The surface this binder covers is a patchwork of helices, strands and loops on a putative bacterial acetyltransferase, with hydrophobic side chains lying among polar and charged ones.

The target sequence is: MPAPDDARTSASTGASPDMPGRPVTDIAPTVPSPAAPDATALPDPSPTITVDGLTLRPLAARDEAQARAAVAELSQDGFAFLMGYEEEGDFTAVREAFARDARGDTDPRWVRSSMLAAEDAEGALVGRVSVRWELNEGLRHVNGHVGYAVRPGFRRRGHARRMLRGALALLHAEGVETALVTCDESNAGSVAVVTACGGVLRDRVHTRLDGTPKQDPTVRFDVPTAPLP

The binder is a helical miniprotein of 77 residues, and it starts as: NQLKELFQLKDEMDQFFEKNKSKLSPKEVKYFEDQIDFFVSMLQPYNYSDDEEKDYLFEKMKEFYDKFNKELLEAAQ

Modelled complex:
Amino acid sequence: MPAPDDARTSASTGASPDMPGRPVTDIAPTVPSPAAPDATALPDPSPTITVDGLTLRPLAARDEAQARAAVAELSQDGFAFLMGYEEEGDFTAVREAFARDARGDTDPRWVRSSMLAAEDAEGALVGRVSVRWELNEGLRHVNGHVGYAVRPGFRRRGHARRMLRGALALLHAEGVETALVTCDESNAGSVAVVTACGGVLRDRVHTRLDGTPKQDPTVRFDVPTAPLP
Amino acid sequence: NQLKELFQLKDEMDQFFEKNKSKLSPKEVKYFEDQIDFFVSMLQPYNYSDDEEKDYLFEKMKEFYDKFNKELLEAAQ
């Protein structure tokens, strides 16, 4: 089934933990990479998968121009394409922060997560997928295992469904049999994508993380995982 | 940016707690450790939120930080 054009899962709730590593100051480095701890160039261990010509893979240096364009495009909708790292001018530092999150090196109290660029067969960056490999309290409440975005110019081409199917296959390979996927109830496009991928409505969460009421409830779906067919 | 500021607040909470830990009862140590853990647990959802929710959470986390400091100062007197 082709994906609807609203390509974000839960923009207000679906974000993953993408804090840079836990240096004493917690500030992303201002120089390209080479602070002593990260000079070893430890890799992003995130997996790669291709779904119908769309490749999900770690952010690469070549992605910078298109990722920055995506930040500008999606900020008009209030969506943070690079999450908390949008103001970091050093793209190497951005990529290193996501690599630390994927290794579990950011903070022992955070779950591991992967930030995956979504690249089509022509080399265009069409969007990104955040995969959270485990759930903590906050992630169970509102964010779930998967958050994704499709850049406006690439919508209505089935990319959101491909992104979610790819994320579900990666979660399956990690032993997650049922993924939690969330979105705002009013986000009809994401609701349709999750449902098309086999999601079954679990419940609605009417509160923010601090317990205060949320006007647009978070709908939480249980989505079976499976390898790609 | 907001994320850098929140991590700085977390580091300050850790440092202030460690500086005063010897003045606290075991019950108080557990309480303040749990408060720091809760603050850190909010950073992941903050990072994944849209701009409106980010601004809301940012303000609430600053309020939590201020309360943490007041309570710790009082407990360590």

All structures and binding effects here are computed, and none has been tested in the lab. Each mutant is made from the best design so far, the parent sequence, and every edit is to the binder.

What do Phe7Lys and Tyr48Asp together do to affinity? The residues sit in the first and second helices, and their contacts are unknown because the starting binder cannot be placed reliably on the target. The pair lowers predicted affinity. The mutant has no clear placement either, so contacts cannot explain the cost of trading two rings for charges.

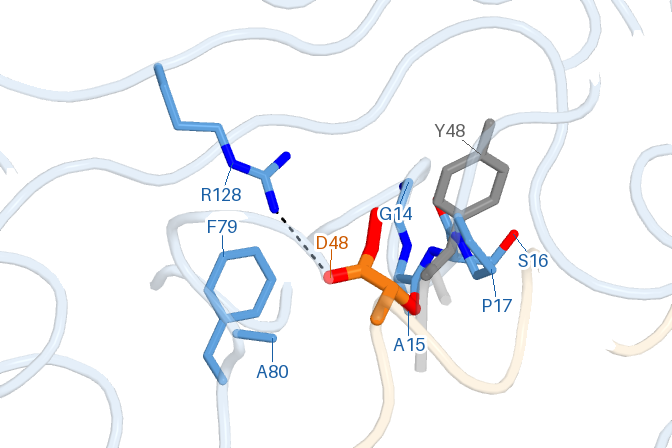
Tyr48Asp, with the old side chain in gray, the new one in orange, and target residues including Pro17, Phe79 and Arg128 in blue. Dashes in these pictures mark polar contacts in a single prediction; the description keeps to bonds found in a majority of the models.

Would Tyr48Asp alone be a step backward? Yes, predicted binding worsens. The binder's position remains uncertain, but this time the loss belongs to one edit, suggesting that a short, negatively charged side chain is unwelcome here.

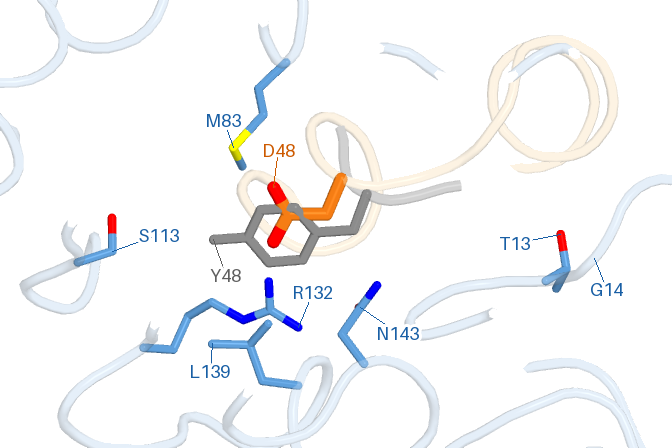
Tyr48Asp, shown with target residues Met83, Arg132, Leu139 and Asn143.

Does the fit improve when Tyr48Asp is paired with Asn47Tyr, which replaces the small amide next door? No, modeled binding is weaker than for the parent sequence. No dependable contacts emerge, and putting a tyrosine one place earlier does not rescue the design.

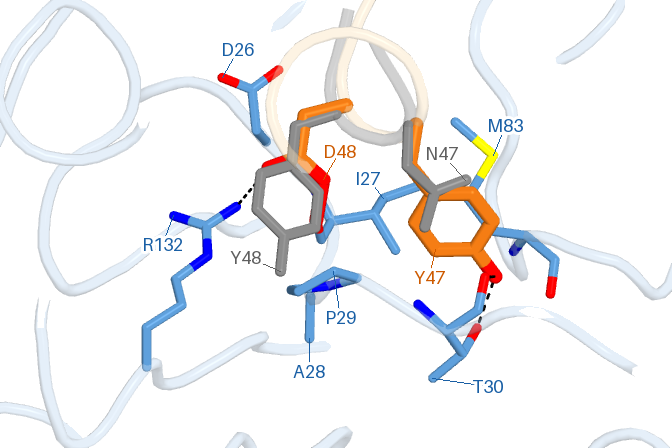
Asn47Tyr and Tyr48Asp, with target residues including Ile27, Met83 and Arg132.

Is Gln44Tyr, which swaps a flexible amide in the second helix for a ring, worse at binding than the parent sequence? Yes, it is predicted to be worse. The ring may be too bulky, though neither version docks clearly enough to tell.

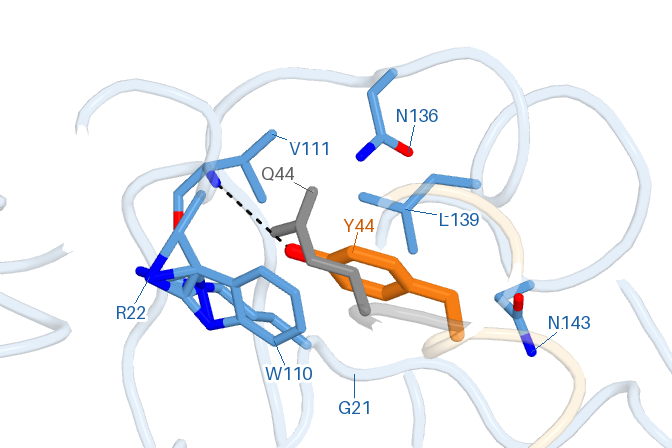
Gln44Tyr, shown with target residues Trp110, Val111 and Asn136.

Does Val40Trp, which enlarges a small hydrophobic residue one turn earlier, give better affinity? No, expected affinity is poorer. The added nonpolar surface does not settle the binder onto a site, and the cause of the loss is unresolved.

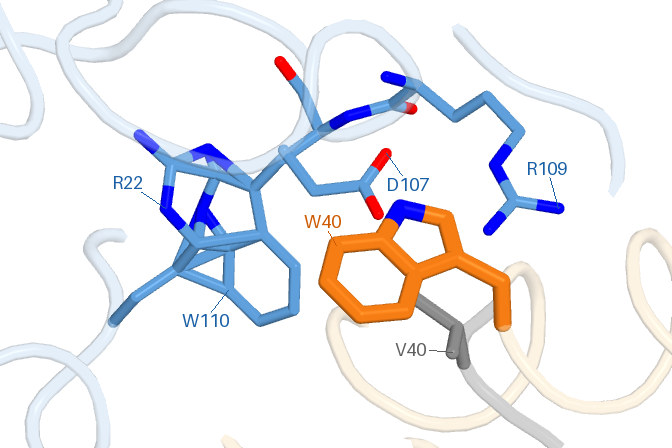
Val40Trp, shown with target residues Arg22, Asp107, Arg109 and Trp110.

What happens to affinity when Tyr48Asp is combined with Tyr56His, a smaller, more polar ring in the third helix? Computed affinity falls. There are again no trustworthy contacts, and since the aspartate is harmful alone, the histidine's part is unknown.

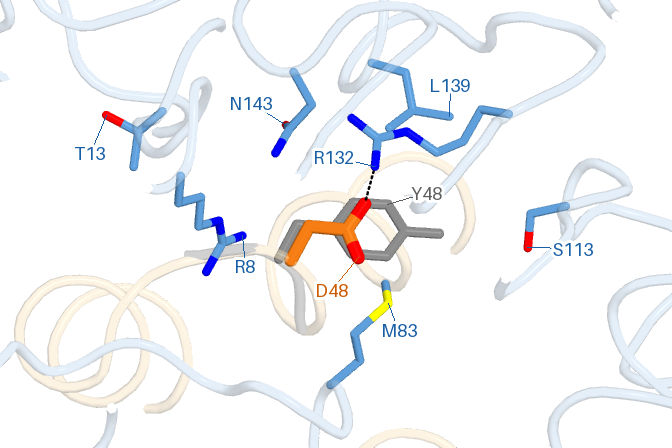
Tyr48Asp, with target residues including Met83, Ser113 and Arg132.

Would Phe7Tyr with Lys60Gln, adding a hydroxyl in the first helix and removing a charge from the third, be a step backward? Yes, modeled binding worsens. The complex is too uncertain to blame either edit, and the starting design remains the parent sequence.

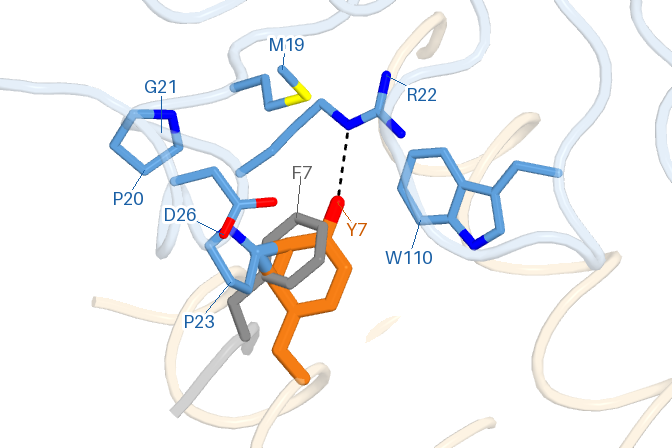
Phe7Tyr, with target residues including Met19, Arg22 and Trp110.

Do Tyr48Phe and Asp51Asn improve complementarity? One removes a hydroxyl and the other a negative charge at the start of the third helix, both from residues with no established partners. Yes, predicted binding improves, and this mutant becomes the parent sequence.

The binder now takes a definite position. Its Phe48 rests against the target's Pro17, Asp18, Met83, Arg132, Leu139 and Asn143, a partly greasy site that plausibly suits a phenyl ring. Its Asn51 lies against target Gly78, and their backbones share a hydrogen bond. Either edit, or both, could account for the gain.

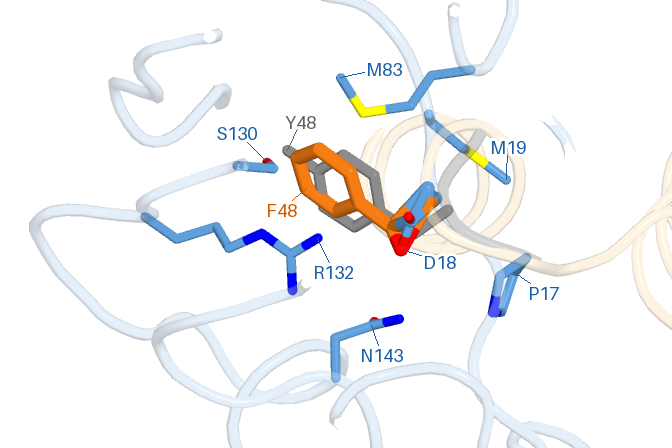
Tyr48Phe, with target residues including Pro17, Met83, Arg132 and Asn143.

Is a mutant with Phe48Tyr and Tyr56Thr worse than this parent sequence? It restores the hydroxyl at that site and replaces Tyr56, which leans on target Arg208 and Asp210 and hydrogen bonds to Asp210 and Thr212. No, predicted binding is about equivalent.

Tyr48 keeps most of the phenylalanine's neighbors, while Thr56 only grazes target Asp210. The binder shifts: its Ser41 gains a hydrogen bond to the backbone of target Gly138, and its Gln44 loses one to target Asn136. Gains and losses may cancel, and tyrosine appears tolerable at position 48 in this setting. Neither edit is kept.

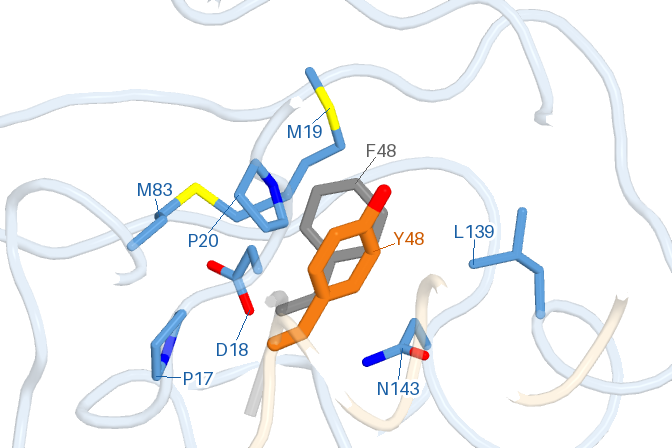
Phe48Tyr, with target residues including Met83, Leu139 and Asn143.

Does Ser49Tyr give better affinity? The serine sits in the loop between the second and third helices, just brushing target Ala15, Ala80 and Asn143. No, computed affinity is poorer. The binder loses its well-defined placement, perhaps because this turn has little room for a large ring.

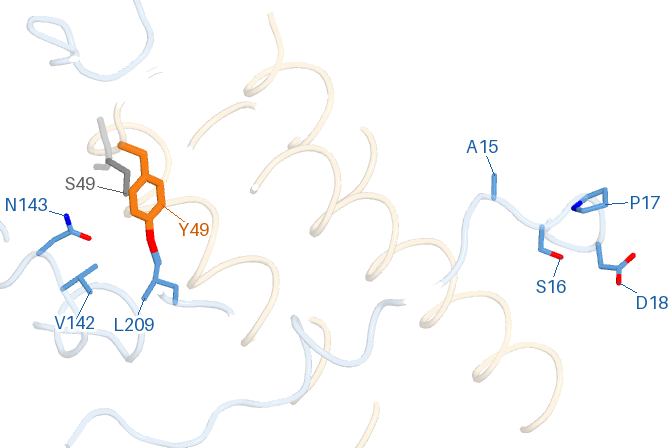
Ser49Tyr, with target residues including Ala15, Val142 and Asn143.

What does Asn47Met do to affinity, given that the asparagine hydrogen bonds to the backbone of target Gly84? It raises predicted affinity greatly, and the edit joins the parent sequence.

Met47 lies against target Trp110. As the binder resettles, the backbone of its Val40 forms a hydrogen bond to that same tryptophan, and its Lys54 meets target Ala80. A flexible, sulfur-containing side chain is a good partner for an indole ring, and this packing, along with the new position, probably outweighs the original polar contact.

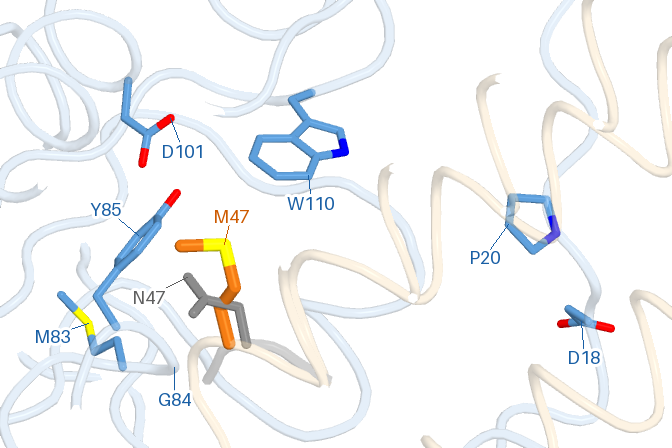
Asn47Met, with target residues including Met83, Gly84 and Trp110.

Would Glu53Met be a step backward? This third-helix glutamate touches target Thr13 and forms a salt bridge with target Arg208. Yes, predicted binding worsens sharply. Met53 reaches the target's Arg208 and Lys214 but cannot balance their positive charges, and the binder moves, parting its Lys54 from target Ala80. The missing salt bridge is the likeliest cause.

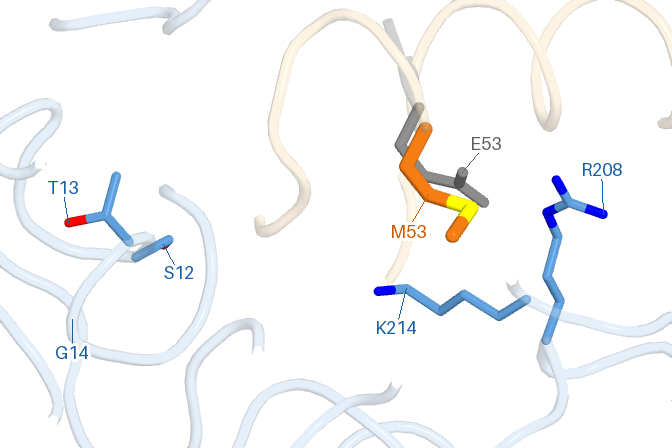
Glu53Met, with target residues including Thr13, Arg208 and Lys214.

Do Phe48Pro and Tyr56His improve the fit? In the parent sequence, Phe48 nestles among target Met83, Arg132, Leu139 and Asn143, and Tyr56 hydrogen bonds to target Asp210 and Thr212. No, modeled binding is far worse.

Pro48 retains only Met83 and Asn143 as partners, and His56 keeps the bond to Asp210 but loses the one to Thr212. The binder also shifts. Its Asp14 replaces its Asp37 in pairing with target Arg109 but comes near the like charge of target Asp107, and its Val40 loses the bond to target Trp110. Proline, rigid and lacking a backbone NH, may distort the end of the helix, although the histidine could share the blame.

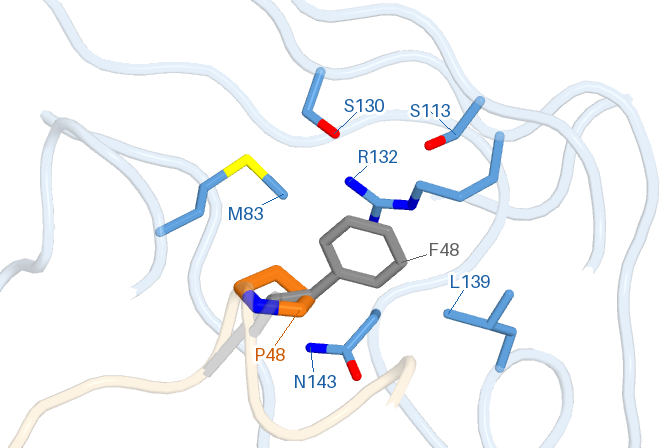
Phe48Pro, with target residues including Met83, Arg132, Leu139 and Asn143.

Is a mutant with Glu33Gln and Phe48Gly worse at binding? Glu33, in the second helix, has no consistent target partner, while Phe48 fills the site just described. No, the two designs are predicted to be about equal, so the parent sequence stays.

Gln33 skims target Arg109, and Gly48 makes a backbone hydrogen bond to target Asn143. A shift brings binder Met47 against target Met83 and binder Leu57 against target Leu209. These contacts may compensate for the missing ring, which suggests that lost bulk alone does not explain the proline mutant.

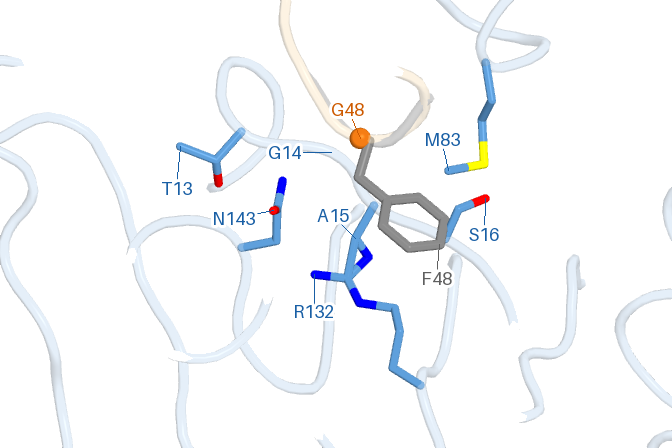
Phe48Gly, with target residues including Met83, Arg132 and Asn143.

Do Pro45Val and Lys60Leu give better affinity? Pro45, within the second helix, rests on target Leu209, and Lys60 hardly reaches target Asp210. Yes, expected affinity is better, and both edits are kept.

Val45 holds on to Leu209 and adds target Gly138 and Val142, while Leu60 settles against Asp210. The binder shifts so that its Ser41 hydrogen bonds to target Asn136. Valine may cover this hydrophobic patch better, and removing proline may relax the helix, but neither edit is tried alone. Here too binder Asp14 takes over target Arg109 and the bond from Val40 is lost, so those changes need not signal a poorer design.

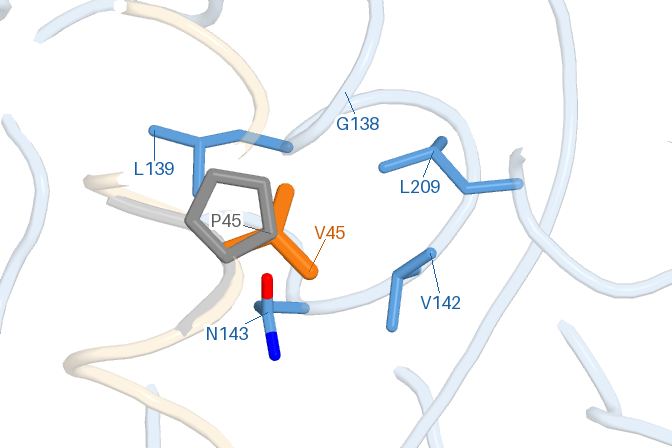
Pro45Val, with target residues including Gly138, Val142 and Leu209.

The best design overall carries Pro45Val, Asn47Met, Tyr48Phe, Asp51Asn and Lys60Leu. It is predicted to bind far better than the starting design, with a confidently modeled interface.

Its sequence is: NQLKELFQLKDEMDQFFEKNKSKLSPKEVKYFEDQIDFFVSMLQVYMFSDNEEKDYLFELMKEFYDKFNKELLEAAQ

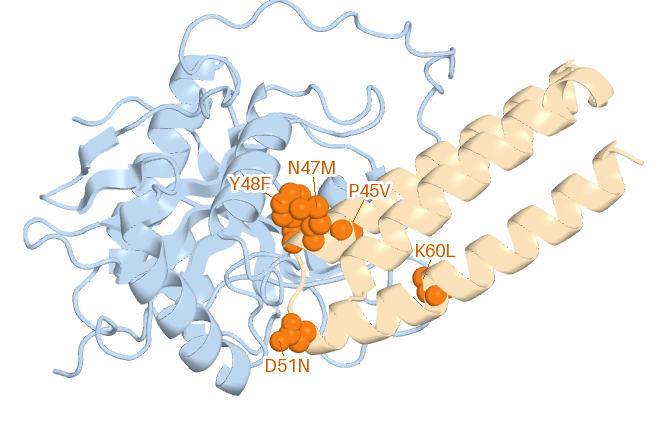
The whole final complex, with the target in pale blue, the binder in pale orange, and side chains that differ from the start as orange spheres.

So what does this target want? The predictions favor nonpolar side chains toward the end of the binder's second helix. The clearest case is methionine at 47 against target Trp110, which binder Phe7, Val40, Leu43 and Gln44 also surround. Valine at 45 and phenylalanine at 48 extend the packing, though each arrives with another edit, and tyrosine or glycine at 48 holds level in the combinations tried.

Along the third helix, the predictions favor specific polar partners: glutamate at 53 for target Arg208 and, less certainly, tyrosine at 56 for target Asp210 and Thr212. Asparagine at 51 and leucine at 60 each belong to a favorable pair of edits. The predictions argue against aspartate at 48, large rings at 40, 44 and 49, proline at 48 combined with histidine at 56, and giving up the salt bridge at 53 for hydrophobic contact.